The target is a ubiquitin-like domain-containing protein from Papaver, the poppy genus, and the sequence used here may be just one domain of it. The binding site spans a patch of strands, including Phe14, Ser16 and Val27 to Lys32, and the neighboring helix that runs through Lys39 and Arg47.

Target sequence: MSGNPGEATEHAGFISLKIKSNDGIEVFFWTKRNIKLLKLMIAYCDRKELDINTIVFLMDGTAIKAEQTPDELQLEDGDEIDAFEQQI

The binder is a nanobody, numbered sequentially along its chain rather than by an antibody scheme. Every structure and binding verdict here comes from computation, not from experiment.

Starting nanobody: QVQLVESGGGSVQAGGSLRLSCAASGQTSSIAVVGWFRQAPGKEREGVAALRVSNGGTYYADSVKGRFTVSLDNAKNTVYLQMNSLKPEDTALYYCAASSLGFADSLDAKIYEYWGQGTQVTVSA

Computed backbone of the complex, before any changes:
Amino acid sequence: MSGNPGEATEHAGFISLKIKSNDGIEVFFWTKRNIKLLKLMIAYCDRKELDINTIVFLMDGTAIKAEQTPDELQLEDGDEIDAFEQQI
Amino acid sequence: QVQLVESGGGSVQAGGSLRLSCAASGQTSSIAVVGWFRQAPGKEREGVAALRVSNGGTYYADSVKGRFTVSLDNAKNTVYLQMNSLKPEDTALYYCAASSLGFADSLDAKIYEYWGQGTQVTVSA
């Protein structure tokens, strides 16, 4: 049942997204669809006190690049992004 | 860049009302959340009210629920804080803040990127 919209319907041009790590804690965001995902990645890592250089963000198993936007990836309201520590 | 300008502060007797305004300019289309914060002398800054731009959802601190109302006029890019039944403990410098990225806890000052200069509200007993 992943991918459900947030608790409210978003206005056109906004998107709600969920980031989940293997610790089971979800962090919810909402933003404009044309904002680069780097901002969301930075905010997630700052909130979780993580080093962004050690985290890989995935959508359905495919790595997301910092310069991409929700529009470019055709993300839908309520989509789930997985955050994993990169094993080096 | 987003600029925020607060207005509407002043002095009022306990039980009175004031309406604060926060006019936004610049790249306002990217704003996801607008919040009102306040700081009394010698105290930590605290979240008062916030509005999620995309759906009009509102959030309030327990201390102001039922007395304060936040609202948005999209045509004027202006957010209002209607403050009713004011108490001496509401005396503070009130700030408007905005962010391009919203989180579940909209009253957390750390998520806000843009801040106004503040407007003083003083409530006499």

At the outset, the nanobody's CDR3 loop lies across the strands and helix, while CDR1 and CDR2 sit near the target's Phe14. Each variant is built on the running best and compared with it. Swapped residues always belong to the nanobody, and the partners they touch belong to the target.

The first variant changes serine 30 to arginine, serine 100 to lysine and leucine 101 to asparagine. Ser30, in CDR1, grazes Lys32 and Ile35. In CDR3, Ser100 hydrogen-bonds to Lys39 and, through the backbone, to Thr31, while Leu101 rests against Phe29, Thr31, Lys39 and Leu40. Looking at these swaps, the predicted binding verdict is strongly unfavorable, and no reliable pose emerges. New positive charges near target lysines could be responsible, as could a polar group on a greasy patch.

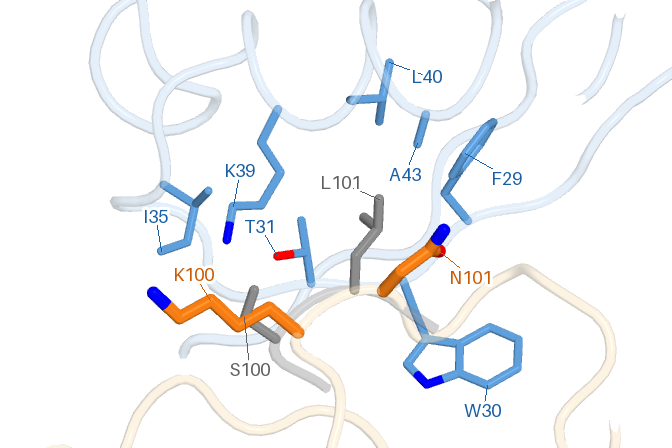
Leucine 101 to asparagine and serine 100 to lysine, overlaid on the earlier pose near Phe29, Thr31 and Lys39, with old side chains gray, new ones orange and target residues blue. These views use one predicted model apiece and draw its polar contacts as dashes; some don't hold up in repeat predictions, and the text doesn't count them.

Next come valine 53 to phenylalanine, glycine 102 to isoleucine and phenylalanine 103 to valine. Val53, in CDR2, has no consistent partner. In CDR3, Gly102 makes a backbone-to-backbone hydrogen bond with Trp30, and Phe103 nestles among Val27, Phe29, Ala43 and Arg47. Incorporating the three is predicted to reduce affinity. The model cannot place the nanobody with confidence. Crowding at 102 or lost packing at 103 is plausible, but the effects cannot be separated.

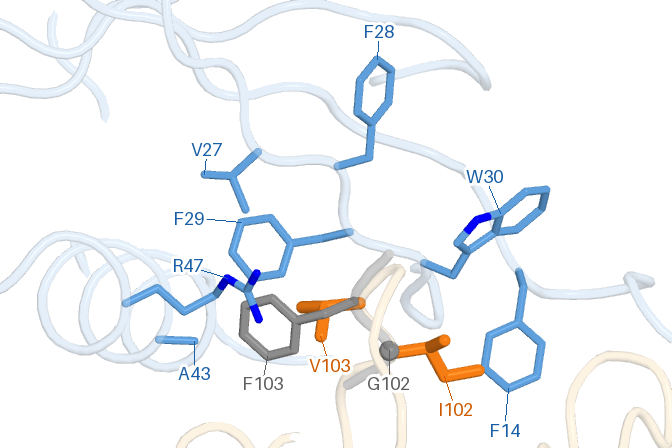
Phenylalanine 103 to valine and glycine 102 to isoleucine, beside Val27, Phe29, Trp30 and Arg47.

Leucine 101 to lysine, made alone, replaces the side chain lying against Phe29, Thr31, Lys39 and Leu40. The predicted verdict for binding: much worsened. With the pose uncertain, the inference is that a charged group suits neither this largely nonpolar spot nor the nearby positive charge of Lys39.

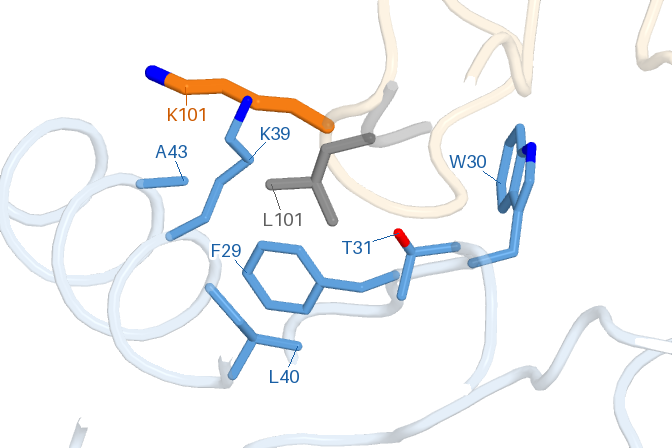
Leucine 101 to lysine, overlaid on the earlier pose among Phe29, Thr31, Lys39 and Leu40.

Glycine 102 to alanine adds a methyl group where the loop's backbone pairs with Trp30. For this swap, the computed verdict is strongly unfavorable, with no dependable binding geometry. Glycine can approach closely and bend in ways other residues cannot, and the pairing probably needs one of those abilities.

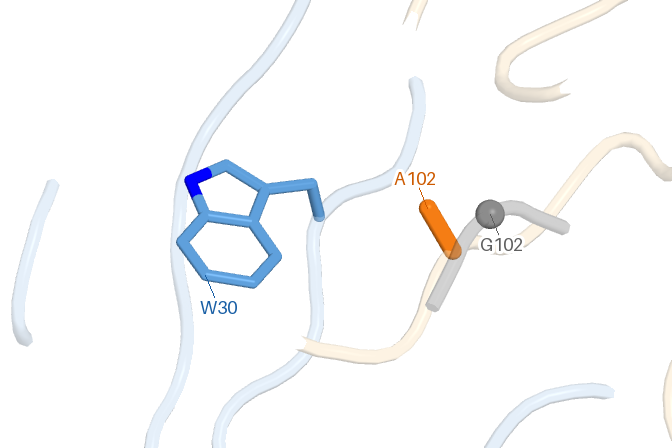
Glycine 102 to alanine, next to Trp30.

In CDR2, arginine 52 to valine replaces a residue that forms a salt bridge with Glu10, hydrogen-bonds to Ser16 and leans on Trp30. The swap is expected to reduce affinity, and the docking becomes uncertain. Valine likely lacks both the reach and the polar tip those contacts require.

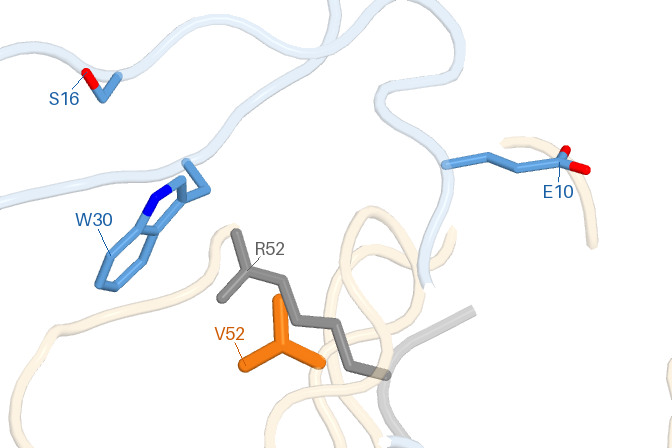
Arginine 52 to valine, with Glu10, Ser16 and Trp30.

Aspartate 105 to tyrosine alters a CDR3 residue that only brushes Arg47. Modelled binding is worsened, and no clear pose is found. So light a contact does not explain the result, though the negative charge may help near Arg47, or the aspartate may support the loop's shape.

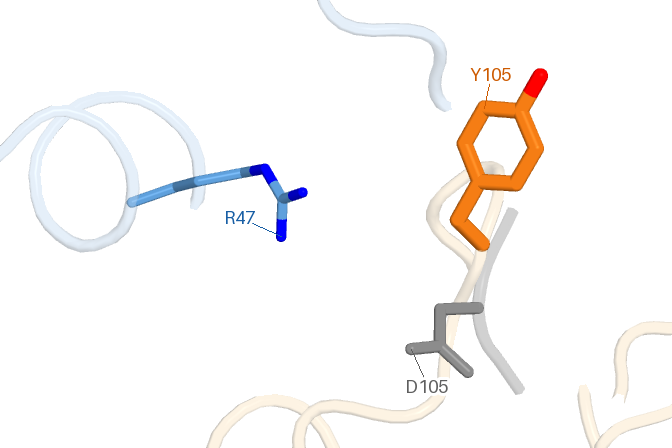
Aspartate 105 to tyrosine, near Arg47.

Serine 54 to arginine returns to CDR2, where the serine hydrogen-bonds to Glu10, pairs backbones with His11 and touches Phe14. Here the predicted verdict is very unfavorable, and the model settles on no trustworthy arrangement. An arginine near a glutamate sounds attractive, but this close-fitting position may have no room for it.

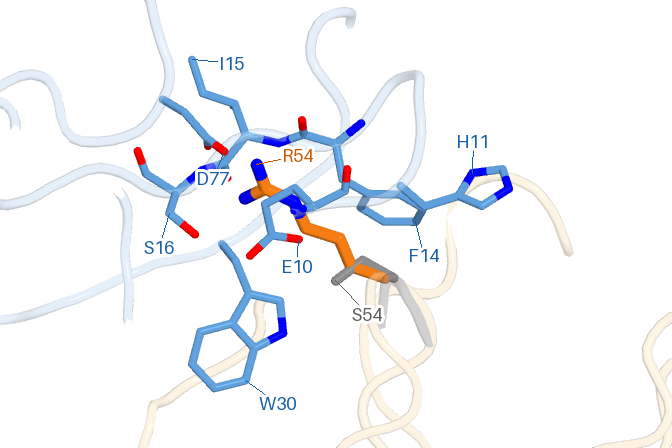
Serine 54 to arginine, overlaid on the earlier pose near Glu10, His11 and Phe14.

Another variant combines asparagine 55 to aspartate, glycine 102 to asparagine and phenylalanine 103 to tryptophan. Asn55, in CDR2, skims Thr9, while Gly102 pairs with Trp30 and Phe103 sits between strand and helix. Together they are predicted to reduce affinity sharply, leaving the pose unresolved. Given the alanine result, losing the glycine could be enough, so this says little about the other swaps.

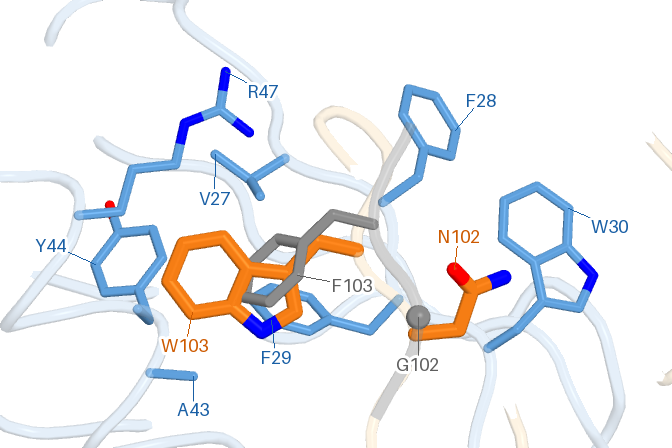
Phenylalanine 103 to tryptophan and glycine 102 to asparagine, with Val27, Phe29, Trp30 and Arg47.

Glutamate 113 to glutamine keeps the shape but removes the charge of a CDR3 residue that forms a salt bridge with Lys39. The computed verdict for binding: worsened, with no convincing pose. The likely cost is giving up that attraction with nothing to replace it.

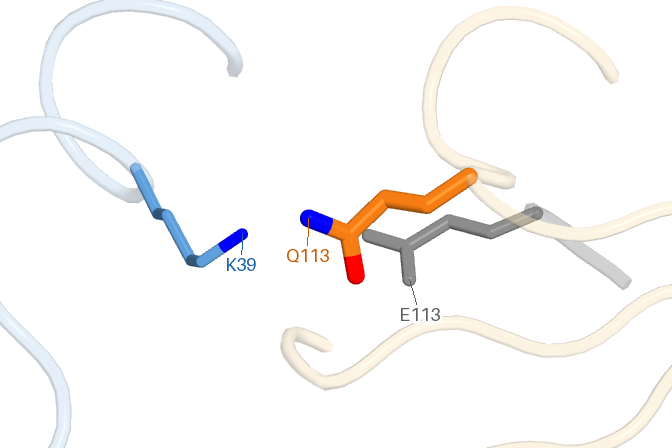
Glutamate 113 to glutamine, beside Lys39.

Arginine 52 to leucine puts a larger hydrophobe than valine at the position touching Glu10, Ser16 and Trp30. Looking at this swap, predicted binding is unfavorable, and the placement is again doubtful. The two results suggest that nonpolar packing alone cannot stand in for arginine's long, hydrogen-bonding side chain.

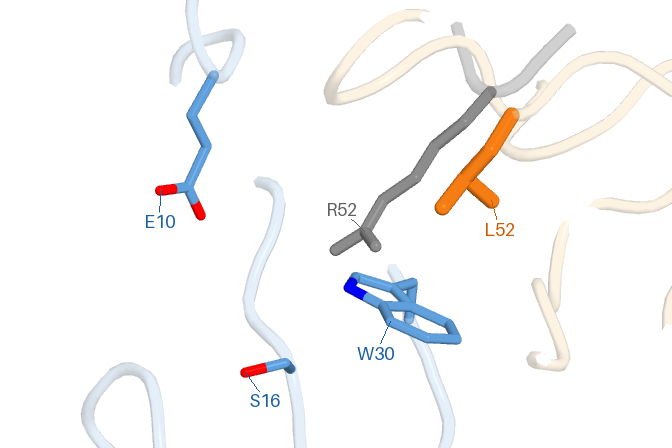
Arginine 52 to leucine, with Glu10, Ser16 and Trp30.

Serine 30 to leucine enlarges the CDR1 residue that lightly touches Lys32 and Ile35. Incorporating it is expected to leave affinity about the same. The leucine settles against Ile35, and the nanobody's Ser29 gains a backbone hydrogen bond to Lys32. These contacts may be too peripheral to matter, and the swap is not kept.

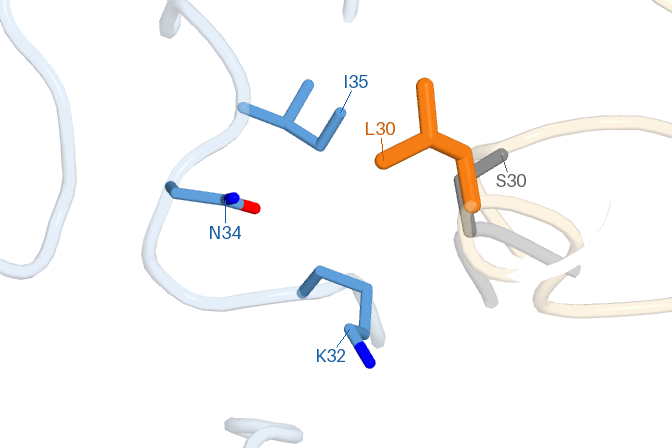
Serine 30 to leucine, near Lys32, Asn34 and Ile35.

Asparagine 55 to lysine, leucine 101 to glycine and glutamate 113 to tyrosine arrive together. The old residues respectively graze Thr9, cover the patch around Phe29 and Leu40, and pair with Lys39. Predicted binding is greatly worsened, and no firm pose appears. Stripping the side chain from 101 and the charge from 113 could both contribute.

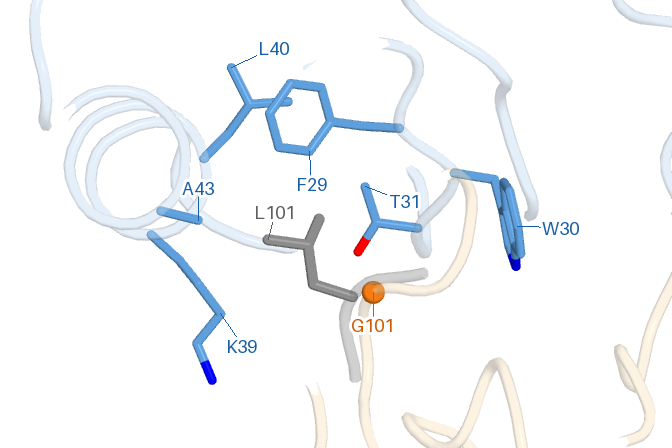
Leucine 101 to glycine, overlaid on the earlier pose by Phe29, Thr31, Lys39 and Leu40.

Leucine 101 to valine shortens the side chain that touches Phe29, Thr31, Lys39 and Leu40. For this variant, the predicted verdict is favorable, and it becomes the running best. Valine keeps Phe29, Lys39 and Leu40 as partners and trades Thr31 for Ala43. Elsewhere, the nanobody's Val53 now meets Phe14, and its Ser29 makes a backbone hydrogen bond to Lys32. A compact hydrophobe probably lets the loop seat better while still covering the nonpolar patch.

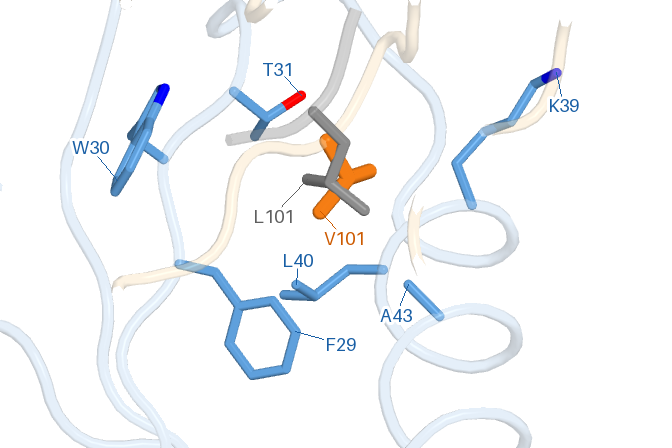
Leucine 101 to valine, among Phe29, Thr31, Lys39, Leu40 and Ala43.

On that background come serine 29 to tyrosine, isoleucine 111 to aspartate and glutamate 113 to histidine. Ser29 has its backbone bond to Lys32, Ile111 in CDR3 has no regular partner, and Glu113 pairs with Lys39. Incorporating the set is predicted to boost affinity, and all three swaps join the running best.

Tyr29 keeps the backbone bond. Asp111 forms a salt bridge with Arg47, while the nanobody's Asp108 loses one to the same arginine. His113 rests on Ala43 and hydrogen-bonds to Asp46, and the nanobody's Tyr114 now hydrogen-bonds to Lys39. This new network along the helix may more than repay the lost Glu113 salt bridge, though no single swap can be credited.

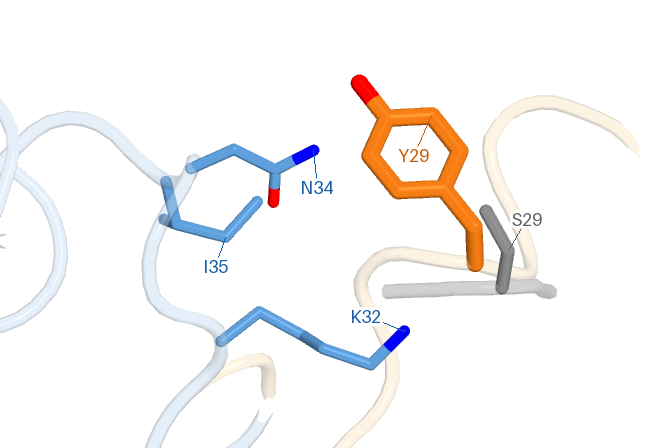
Serine 29 to tyrosine, near Lys32, Asn34 and Ile35.

Phenylalanine 103 to arginine replaces the ring tucked among Val27, Phe29, Ala43 and Arg47. The modelled verdict for binding: much worsened, with no credible pose. Arginine presumably brings charge into a mostly hydrophobic pocket, and like charge close to Arg47.

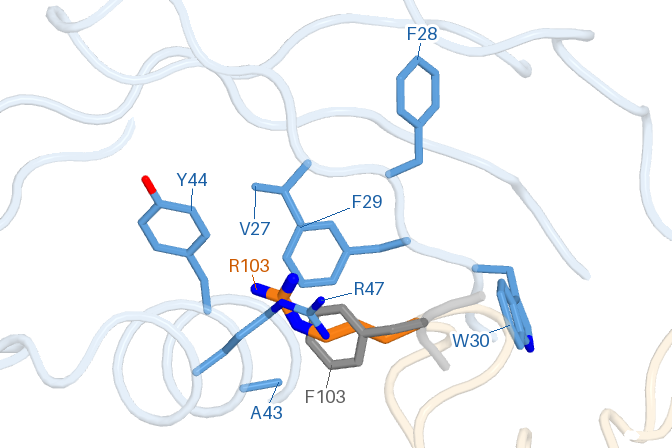
Phenylalanine 103 to arginine, overlaid on the earlier pose among Val27, Phe29, Ala43 and Arg47.

Serine 100 to histidine changes a residue whose contact in the running best is a backbone hydrogen bond to Thr31. Looking at this swap, predicted binding is favorable, and it is carried forward. Histidine keeps that bond and lays its ring against Ile35 and Lys39, while the nanobody's Lys110 comes to rest on Arg47. The mostly neutral ring likely adds packing without repelling Lys39.

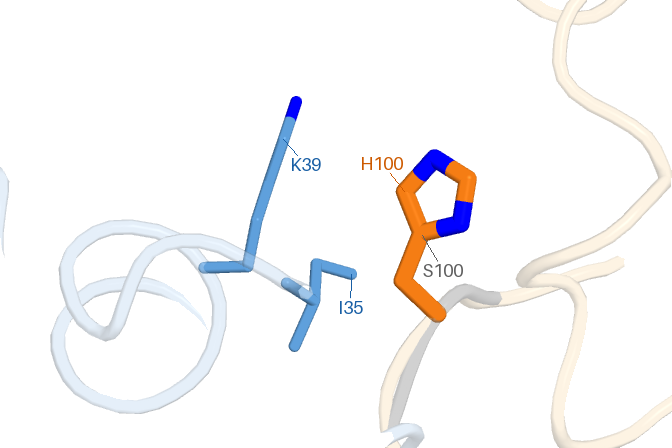
Serine 100 to histidine, beside Ile35 and Lys39.

That variant is the best overall, carrying Tyr29, His100, Val101, Asp111 and His113. It is predicted to bind far better than the starting nanobody, and its interface is modelled with confidence.

Final nanobody: QVQLVESGGGSVQAGGSLRLSCAASGQTYSIAVVGWFRQAPGKEREGVAALRVSNGGTYYADSVKGRFTVSLDNAKNTVYLQMNSLKPEDTALYYCAASHVGFADSLDAKDYHYWGQGTQVTVSA

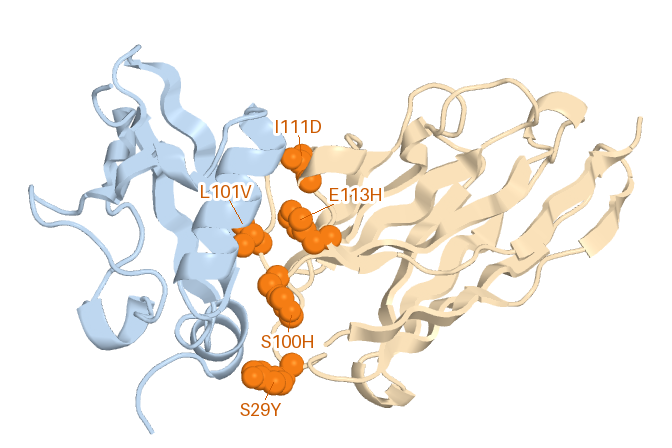
The whole final complex, with the target pale blue, the nanobody pale orange and side chains that differ from the start as orange spheres.

For this target, the predictions favor an interface centered on CDR3 positions 100 to 103. That means a histidine ring at 100 against Ile35 and Lys39, a compact hydrophobe at 101 against Phe29 and Leu40, glycine at 102 to pair with Trp30, and phenylalanine at 103 between strand and helix. Along the helix, they favor polar partners for Arg47, Asp46 and Lys39, supplied together by Asp111, His113 and Tyr114. In CDR2, they favor arginine at 52, reaching Ser16 and Trp30, and a small serine at 54 beside Phe14.

The predictions argue against positive charge at 101 or 103, any side chain at 102, aliphatic replacements at 52, arginine at 54, tyrosine at 105, and removing the charge at 113 without supplying other contacts.